Interviewer: The target is a bacterial Xcc1710-like domain-containing protein: MLHQQSTPNVNTIRAIEPGRIKINDQFYDNSLLVTAEIIDNNWIVNKPEELTVEIIEELLNHQPEIIIIGSGLKHHFLDPMLTLTATQQGIGIEIMTTEAACHTYNILIGEDRDVLAALII

The starting binder is a nanobody: QVQLVESGGGLVQAGGSLRLSCAASGITLSLAIMGWYRQAPGKERELVAGILLRDDIPYYADSVKGRFTISRDNAKNTVYLQMNSLKPEDTAVYYCAALGSSGGGSLYWGQGTQVTVSS

The predicted pose of the binder on its target:
Amino acid sequence: MLHQQSTPNVNTIRAIEPGRIKINDQFYDNSLLVTAEIIDNNWIVNKPEELTVEIIEELLNHQPEIIIIGSGLKHHFLDPMLTLTATQQGIGIEIMTTEAACHTYNILIGEDRDVLAALII
Amino acid sequence: QVQLVESGGGLVQAGGSLRLSCAASGITLSLAIMGWYRQAPGKERELVAGILLRDDIPYYADSVKGRFTISRDNAKNTVYLQMNSLKPEDTAVYYCAALGSSGGGSLYWGQGTQVTVSS
């Protein structure tokens, strides 16, 4: 088994700073989606209160094993009814602060898990 | 806005059945999910069952799987909860709840209906 801290083949979060995060060699200052293979810097969610069933379904279209939502600087509760579509597809979904989400994403990527991080910045 | 009106609660002996109904009215927007929460005295409100309105795919809490069935009547904009093999532990106020397809993550709530299961 090979496990490397800097694996240029997968997107890895390298730094977390006020108002921006570094993925690989580039900083991002807007909300984004990140998986091992893609970075989508066009995610329109700026506050966790903007999460809707439709937005959750858009994340599910990526068909990850796990979705990690970073809620920004403050933790946010997701009502179980809002996450039912993920549960019904057997896809894990968790919400935490964006800093915690970044750390969790890196751990899961390091375990070769199919994770999507949806990060509010 | 959306109004949710529950009916069908009442008193029943353990092992019995009840059917709850929730009629949704005043809707000009798509609802995505409807379901039932319950709250027993001294407990937090919990999701019991939900149904995704697009596909009619149900969800059940583990405590009610195999005993409760959620369904809907699209023509009447109504969701039902058939509760069989009722136990004293099922005693609670049951609330209908709904979530829109868009427009924030806040739930619409009904007034609640009491279900009491006697031993």

Where do they meet?

Designer: On a largely helical patch, where the target's Val53, Met81, Leu82 and Leu84 are bordered by its acidic Glu54, Glu57 and Asp79. All three binder CDR loops contribute, along with framework residues. Numbering is sequential along each chain, without an antibody scheme. Every structure and binding effect here is a model's prediction rather than a measurement.

Interviewer: The first round is Gly104Ala in CDR3, where glycine grazes the target's Glu49, Leu51 and Thr52. Is the variant predicted to bind more strongly?

Designer: No, it appears comparable. Alanine makes the same faint contacts, so its methyl seems to add little. The starting design remains the current lead.

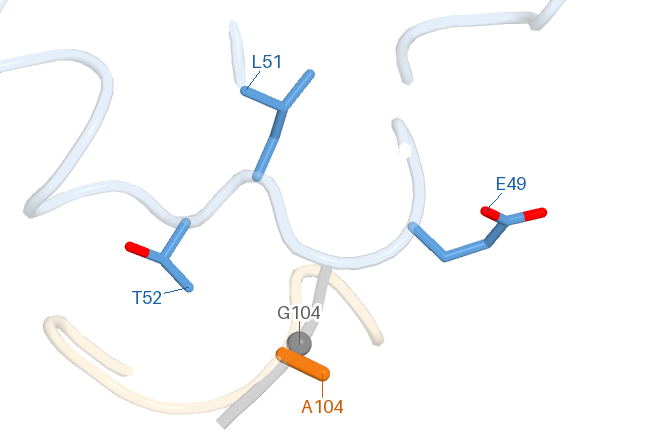
Gly104Ala, with the old residue gray, the new one orange, and target Glu49, Leu51 and Thr52 blue. Throughout, dashed lines are the polar contacts of just the one model drawn; only those that persist from model to model count as bonds in the text.

Interviewer: CDR2's Ile57 rests against target Gln88. Does Ile57Pro cost us anything?

Designer: Yes, much of the predicted binding is lost, and no reliable pose emerges. Proline may distort the backbone beside binder Pro58, which hydrogen-bonds to that glutamine.

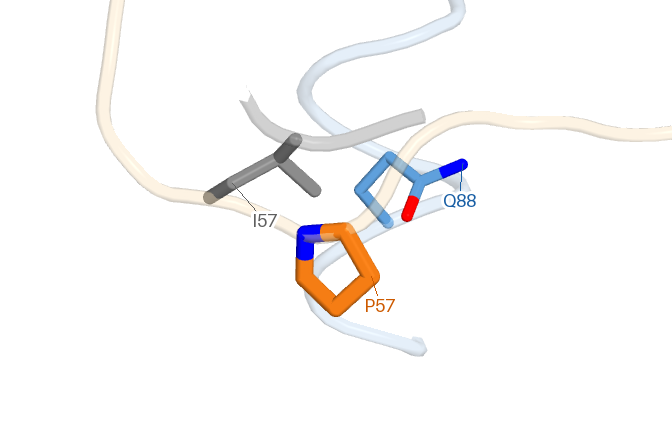
Ile57Pro laid onto the earlier pose, beside target Gln88.

Interviewer: CDR3's Leu107 lies against target Asp79 and Met81. Does Leu107Phe weaken the interaction?

Designer: Yes, greatly, in the model. The placement is uncertain, but a rigid ring may fit poorly where leucine sits.

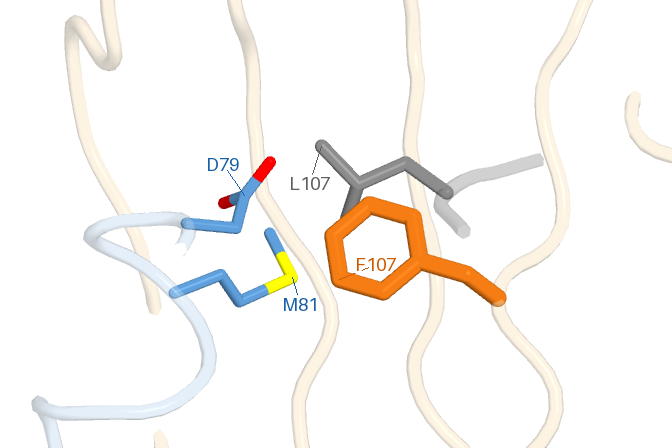
Leu107Phe with target Asp79 and Met81.

Interviewer: CDR2's Leu52 contacts target Thr85 and Gln88. Would ordering Leu52Tyr give me a better binder?

Designer: No, a far worse one is expected, with no dependable pose. Tyrosine is perhaps too long to lie against this helix.

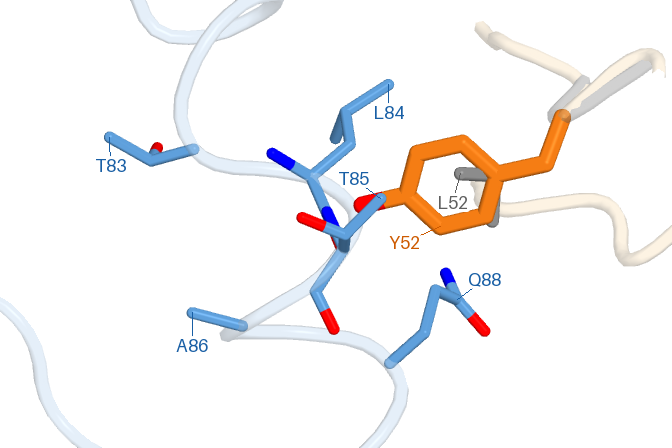
Leu52Tyr laid onto the earlier pose, near target Leu84, Thr85 and Gln88.

Interviewer: CDR1's Gly35 just reaches target Met81. What is your best estimate for Gly35Tyr: does it strengthen, weaken or preserve binding?

Designer: It weakens it sharply, by this estimate, leaving the complex unresolved. The ring probably takes space that the methionine needs.

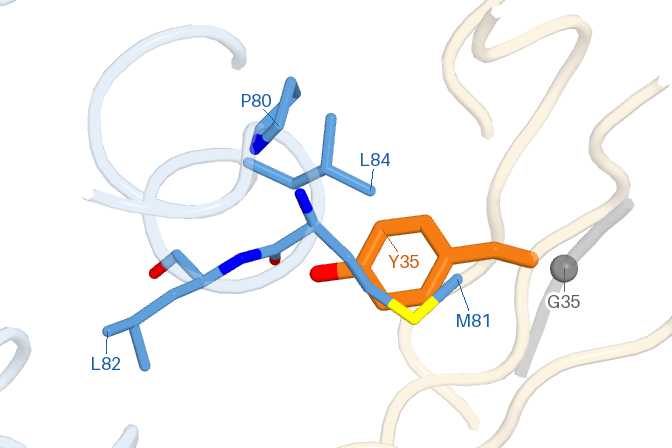
Gly35Tyr laid onto the earlier pose, with target Pro80, Met81, Leu82 and Leu84.

Interviewer: CDR3's Ser102 skims target Thr52 and Glu54. Does Ser102Met reduce binding?

Designer: Yes, predicted binding falls. There is no trustworthy pose to explain why, though a long, greasy side chain may suit this polar edge poorly.

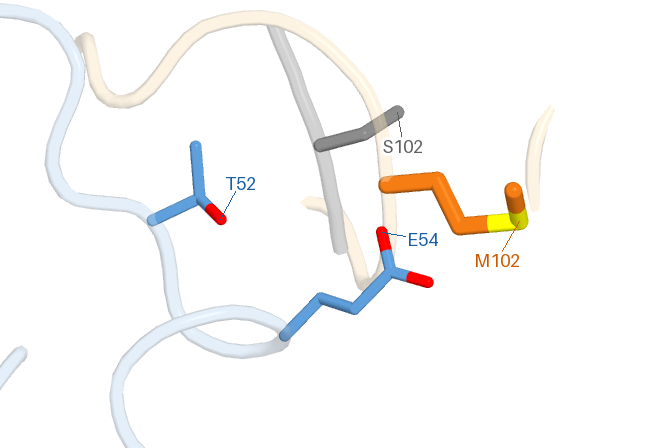
Ser102Met with target Thr52 and Glu54.

Interviewer: CDR3's Ala97 sits against target Met81. Is Ala97Thr predicted to bind more strongly?

Designer: No, it appears to bind far more weakly and cannot be placed confidently. Threonine's branched, polar side chain may crowd the methionine.

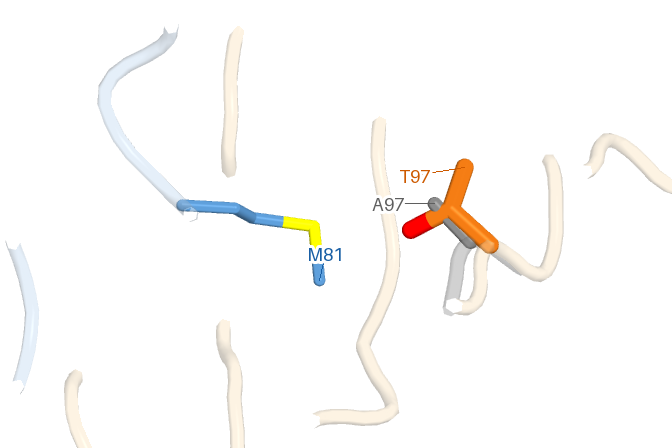
Ala97Thr beside target Met81.

Interviewer: CDR3's Gly105 has only faint contact with target Glu49 and Leu51. Does Gly105Gln cost us any binding?

Designer: No, it gains predicted binding and becomes the current lead. On the target, glutamine hydrogen-bonds to His76 and the backbone of Pro48 and Leu51, while nestling against Glu49, Leu51 and Leu82. Its amide can both donate and accept hydrogen bonds, which probably anchors the loop to groups glycine cannot reach.

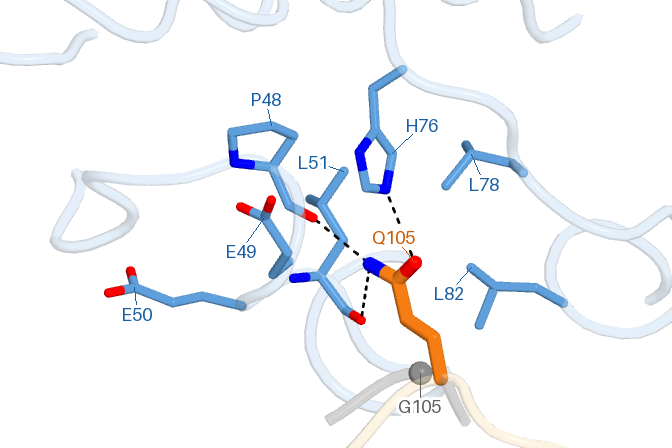
Gly105Gln among target Pro48, Glu49, Leu51, His76 and Leu82.

Interviewer: The backbone of CDR2's Pro58 hydrogen-bonds to target Gln88. Does Pro58Asn weaken the interaction?

Designer: Yes, severely in the prediction, with no settled pose. Asparagine has the same backbone carbonyl, so what goes missing may be proline's rigidity.

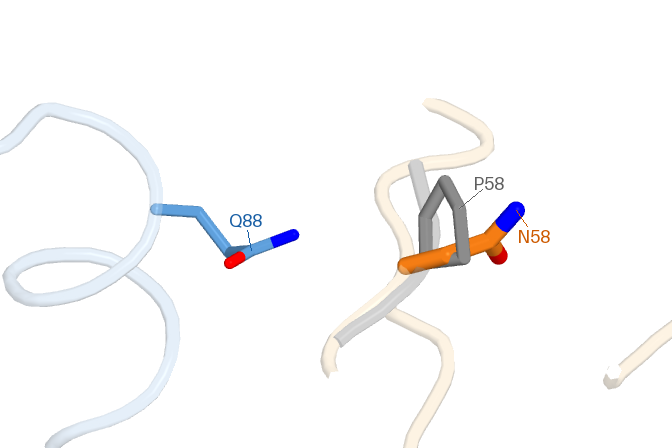
Pro58Asn laid onto the earlier pose, beside target Gln88.

Interviewer: CDR2's Gly50 brushes target Leu84. Would ordering Gly50Ala give me a better binder than I have now?

Designer: No, an equivalent one, as modelled. Alanine lightly touches target Met81 and Leu84, apparently fitting without adding useful packing. Glycine stays.

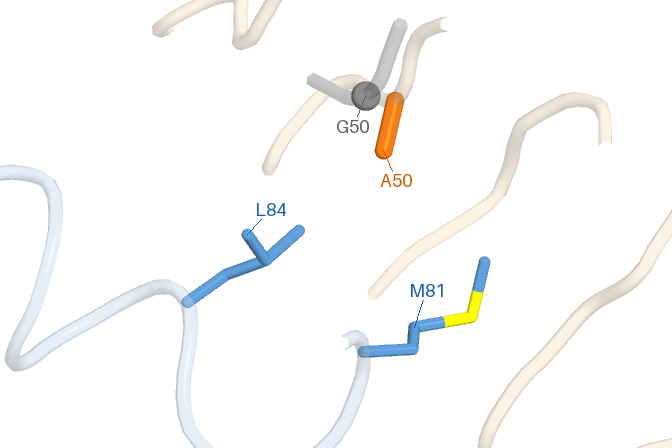
Gly50Ala with target Met81 and Leu84.

Interviewer: Back to binder Ser102, at the fringe of target Thr52 and Glu54. Would you estimate that Ser102Gly strengthens, weakens or preserves binding?

Designer: Preserves it, by this estimate. Glycine's backbone gains a hydrogen bond to target Glu54, while binder Ser101 loses its own. Binder Ala32 and Gln105 also lose their packing against target Val53 and Leu51, respectively. A more flexible loop may simply be trading contacts, and the current lead keeps serine.

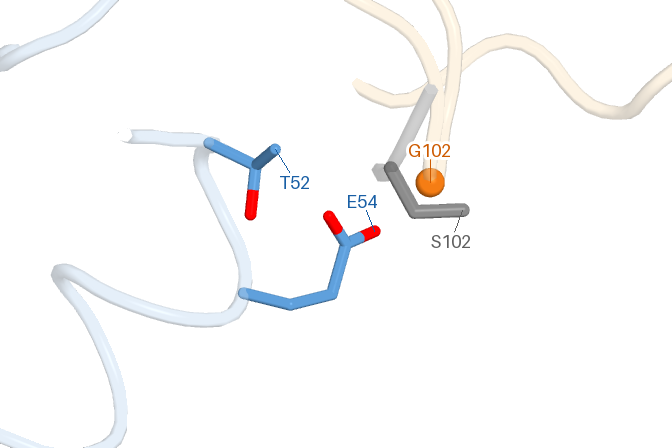
Ser102Gly with target Thr52 and Glu54.

Interviewer: Does Gly35Asn, at the binder glycine just within reach of target Met81, reduce binding?

Designer: Yes, predicted binding drops steeply, and the pose is unreliable. Both asparagine and tyrosine fare badly, suggesting there is little room for a side chain.

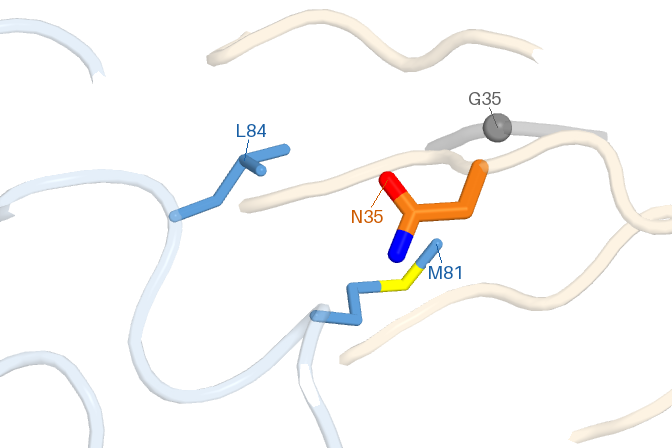
Gly35Asn laid onto the earlier pose, with target Met81 and Leu84.

Interviewer: Pro58Tyr replaces the binder proline whose backbone bonds to target Gln88. Is it predicted to bind more strongly?

Designer: No, far more weakly, with no clear placement. As with asparagine, the likely problem is losing the constraint that proline puts on the backbone.

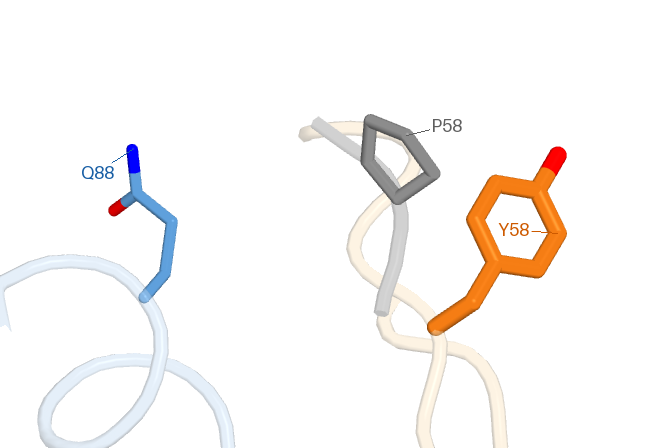
Pro58Tyr beside target Gln88.

Interviewer: Binder Gln105 hydrogen-bonds to target Pro48, Leu51 and His76. Does Gln105Phe cost us anything?

Designer: Yes, a large loss is predicted. The new contacts are uncertain, but phenylalanine cannot replace the amide's hydrogen bonds, and its bulk may be hard to accommodate.

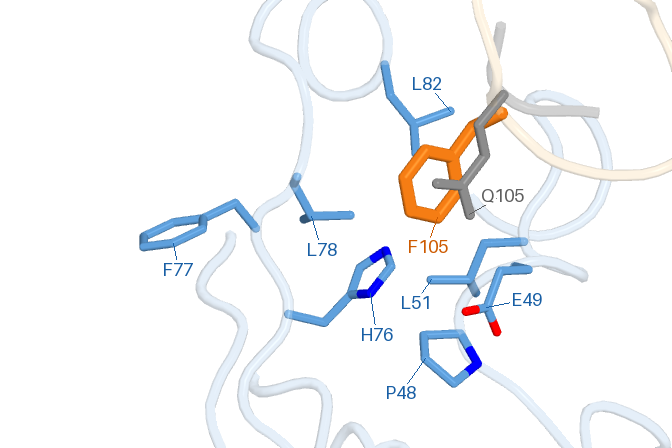
Gln105Phe among target Pro48, Glu49, Leu51, His76 and Leu82.

Interviewer: CDR3's Ala98 makes only glancing contact with target Met81. Does Ala98Pro weaken the interaction?

Designer: Yes, drastically in the model, and no convincing pose remains. Proline removes a backbone hydrogen-bond donor and may kink the base of CDR3, displacing neighbours such as binder Leu99.

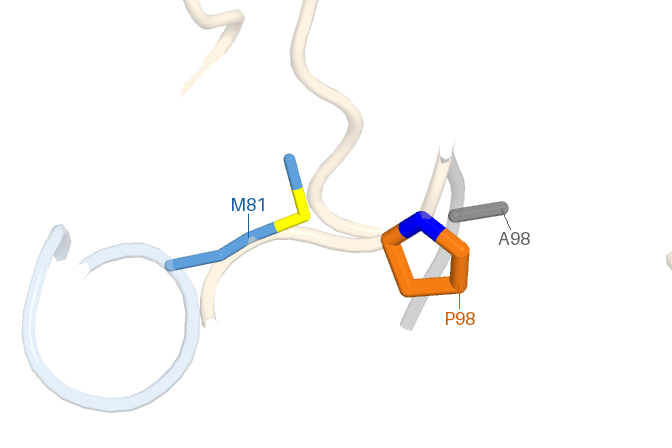
Ala98Pro laid onto the earlier pose, beside target Met81.

Interviewer: Returning to binder Leu107, against target Asp79 and Met81, would ordering Leu107Tyr give me a better binder?

Designer: No, a worse one is predicted. Tyrosine keeps both contacts and adds a hydrogen bond to that aspartate, and binder Ile33 gains contact with target Val53. However, binder Leu99 and Gln105 lose their packing against target Met81 and Leu51, respectively. Taken with phenylalanine, this suggests that a ring disturbs the surrounding fit by more than a hydrogen bond repays.

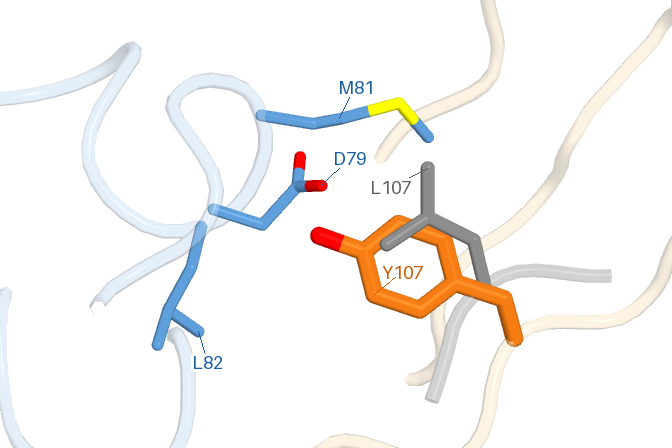
Leu107Tyr with target Asp79, Met81 and Leu82.

Interviewer: CDR1's Ile33 presses against target Met81 and Leu84. Do you expect Ile33Trp to strengthen, weaken or preserve binding?

Designer: It weakens it greatly, by this estimate, and the placement becomes doubtful. Tryptophan is also hydrophobic, but its double ring is probably too large for this space.

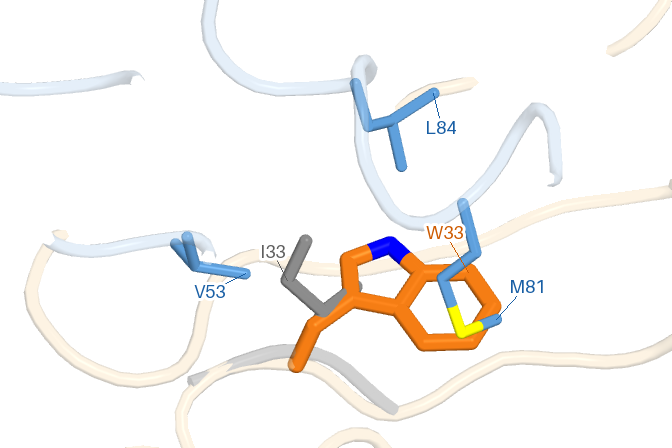
Ile33Trp laid onto the earlier pose, with target Val53, Met81 and Leu84.

Interviewer: CDR3's Ser101 shares a backbone-to-backbone hydrogen bond with target Glu54. Does Ser101Lys reduce binding?

Designer: No, it increases predicted binding and becomes the current lead. Lysine keeps that bond and also lies against the glutamate. Its positive charge may suit this acidic rim, although no salt bridge appears in the model.

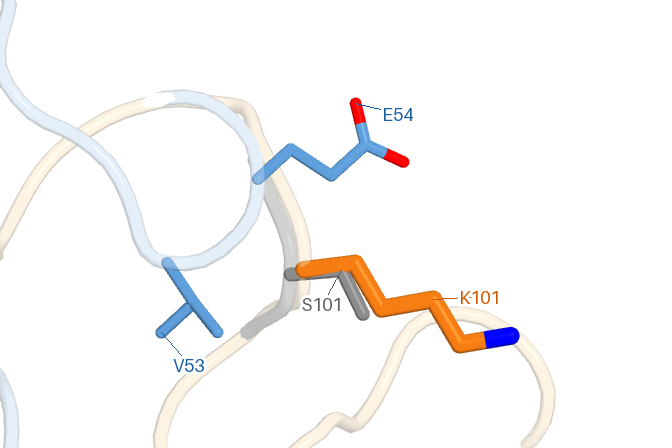
Ser101Lys with target Val53 and Glu54.

Interviewer: Which design comes out best overall?

Designer: The one carrying the replacements Gly105Gln and Ser101Lys. It is predicted to bind far better than the start, with moderate confidence in the interface. Its sequence is: QVQLVESGGGLVQAGGSLRLSCAASGITLSLAIMGWYRQAPGKERELVAGILLRDDIPYYADSVKGRFTISRDNAKNTVYLQMNSLKPEDTAVYYCAALGKSGGQSLYWGQGTQVTVSS

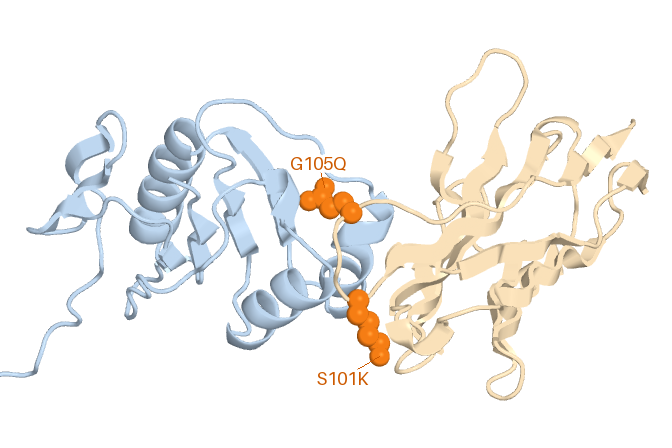
The final complex, with the target pale blue, the binder pale orange, and the Gly105Gln and Ser101Lys side chains as orange spheres.

Interviewer: So what does this target want from a binder?

Designer: The predictions favor a snug, mostly aliphatic surface around target Met81 and its hydrophobic neighbours, supplied by binder Ile33, Leu47, Leu99 and Leu107. At the rim, they favor glutamine at binder position 105 to reach the target's backbone and His76, and lysine at 101 beside target Glu54. Binder Tyr37 hydrogen-bonds to target Asp79 and binder Arg54 forms a salt bridge with target Glu57, though no round tests either.

They also favor keeping binder positions 35, 50, 97 and 102 small, and retaining Pro58 opposite target Gln88. They argue against aromatic rings at binder positions 33, 35, 52, 105 and 107, and against new prolines at 57 and 98.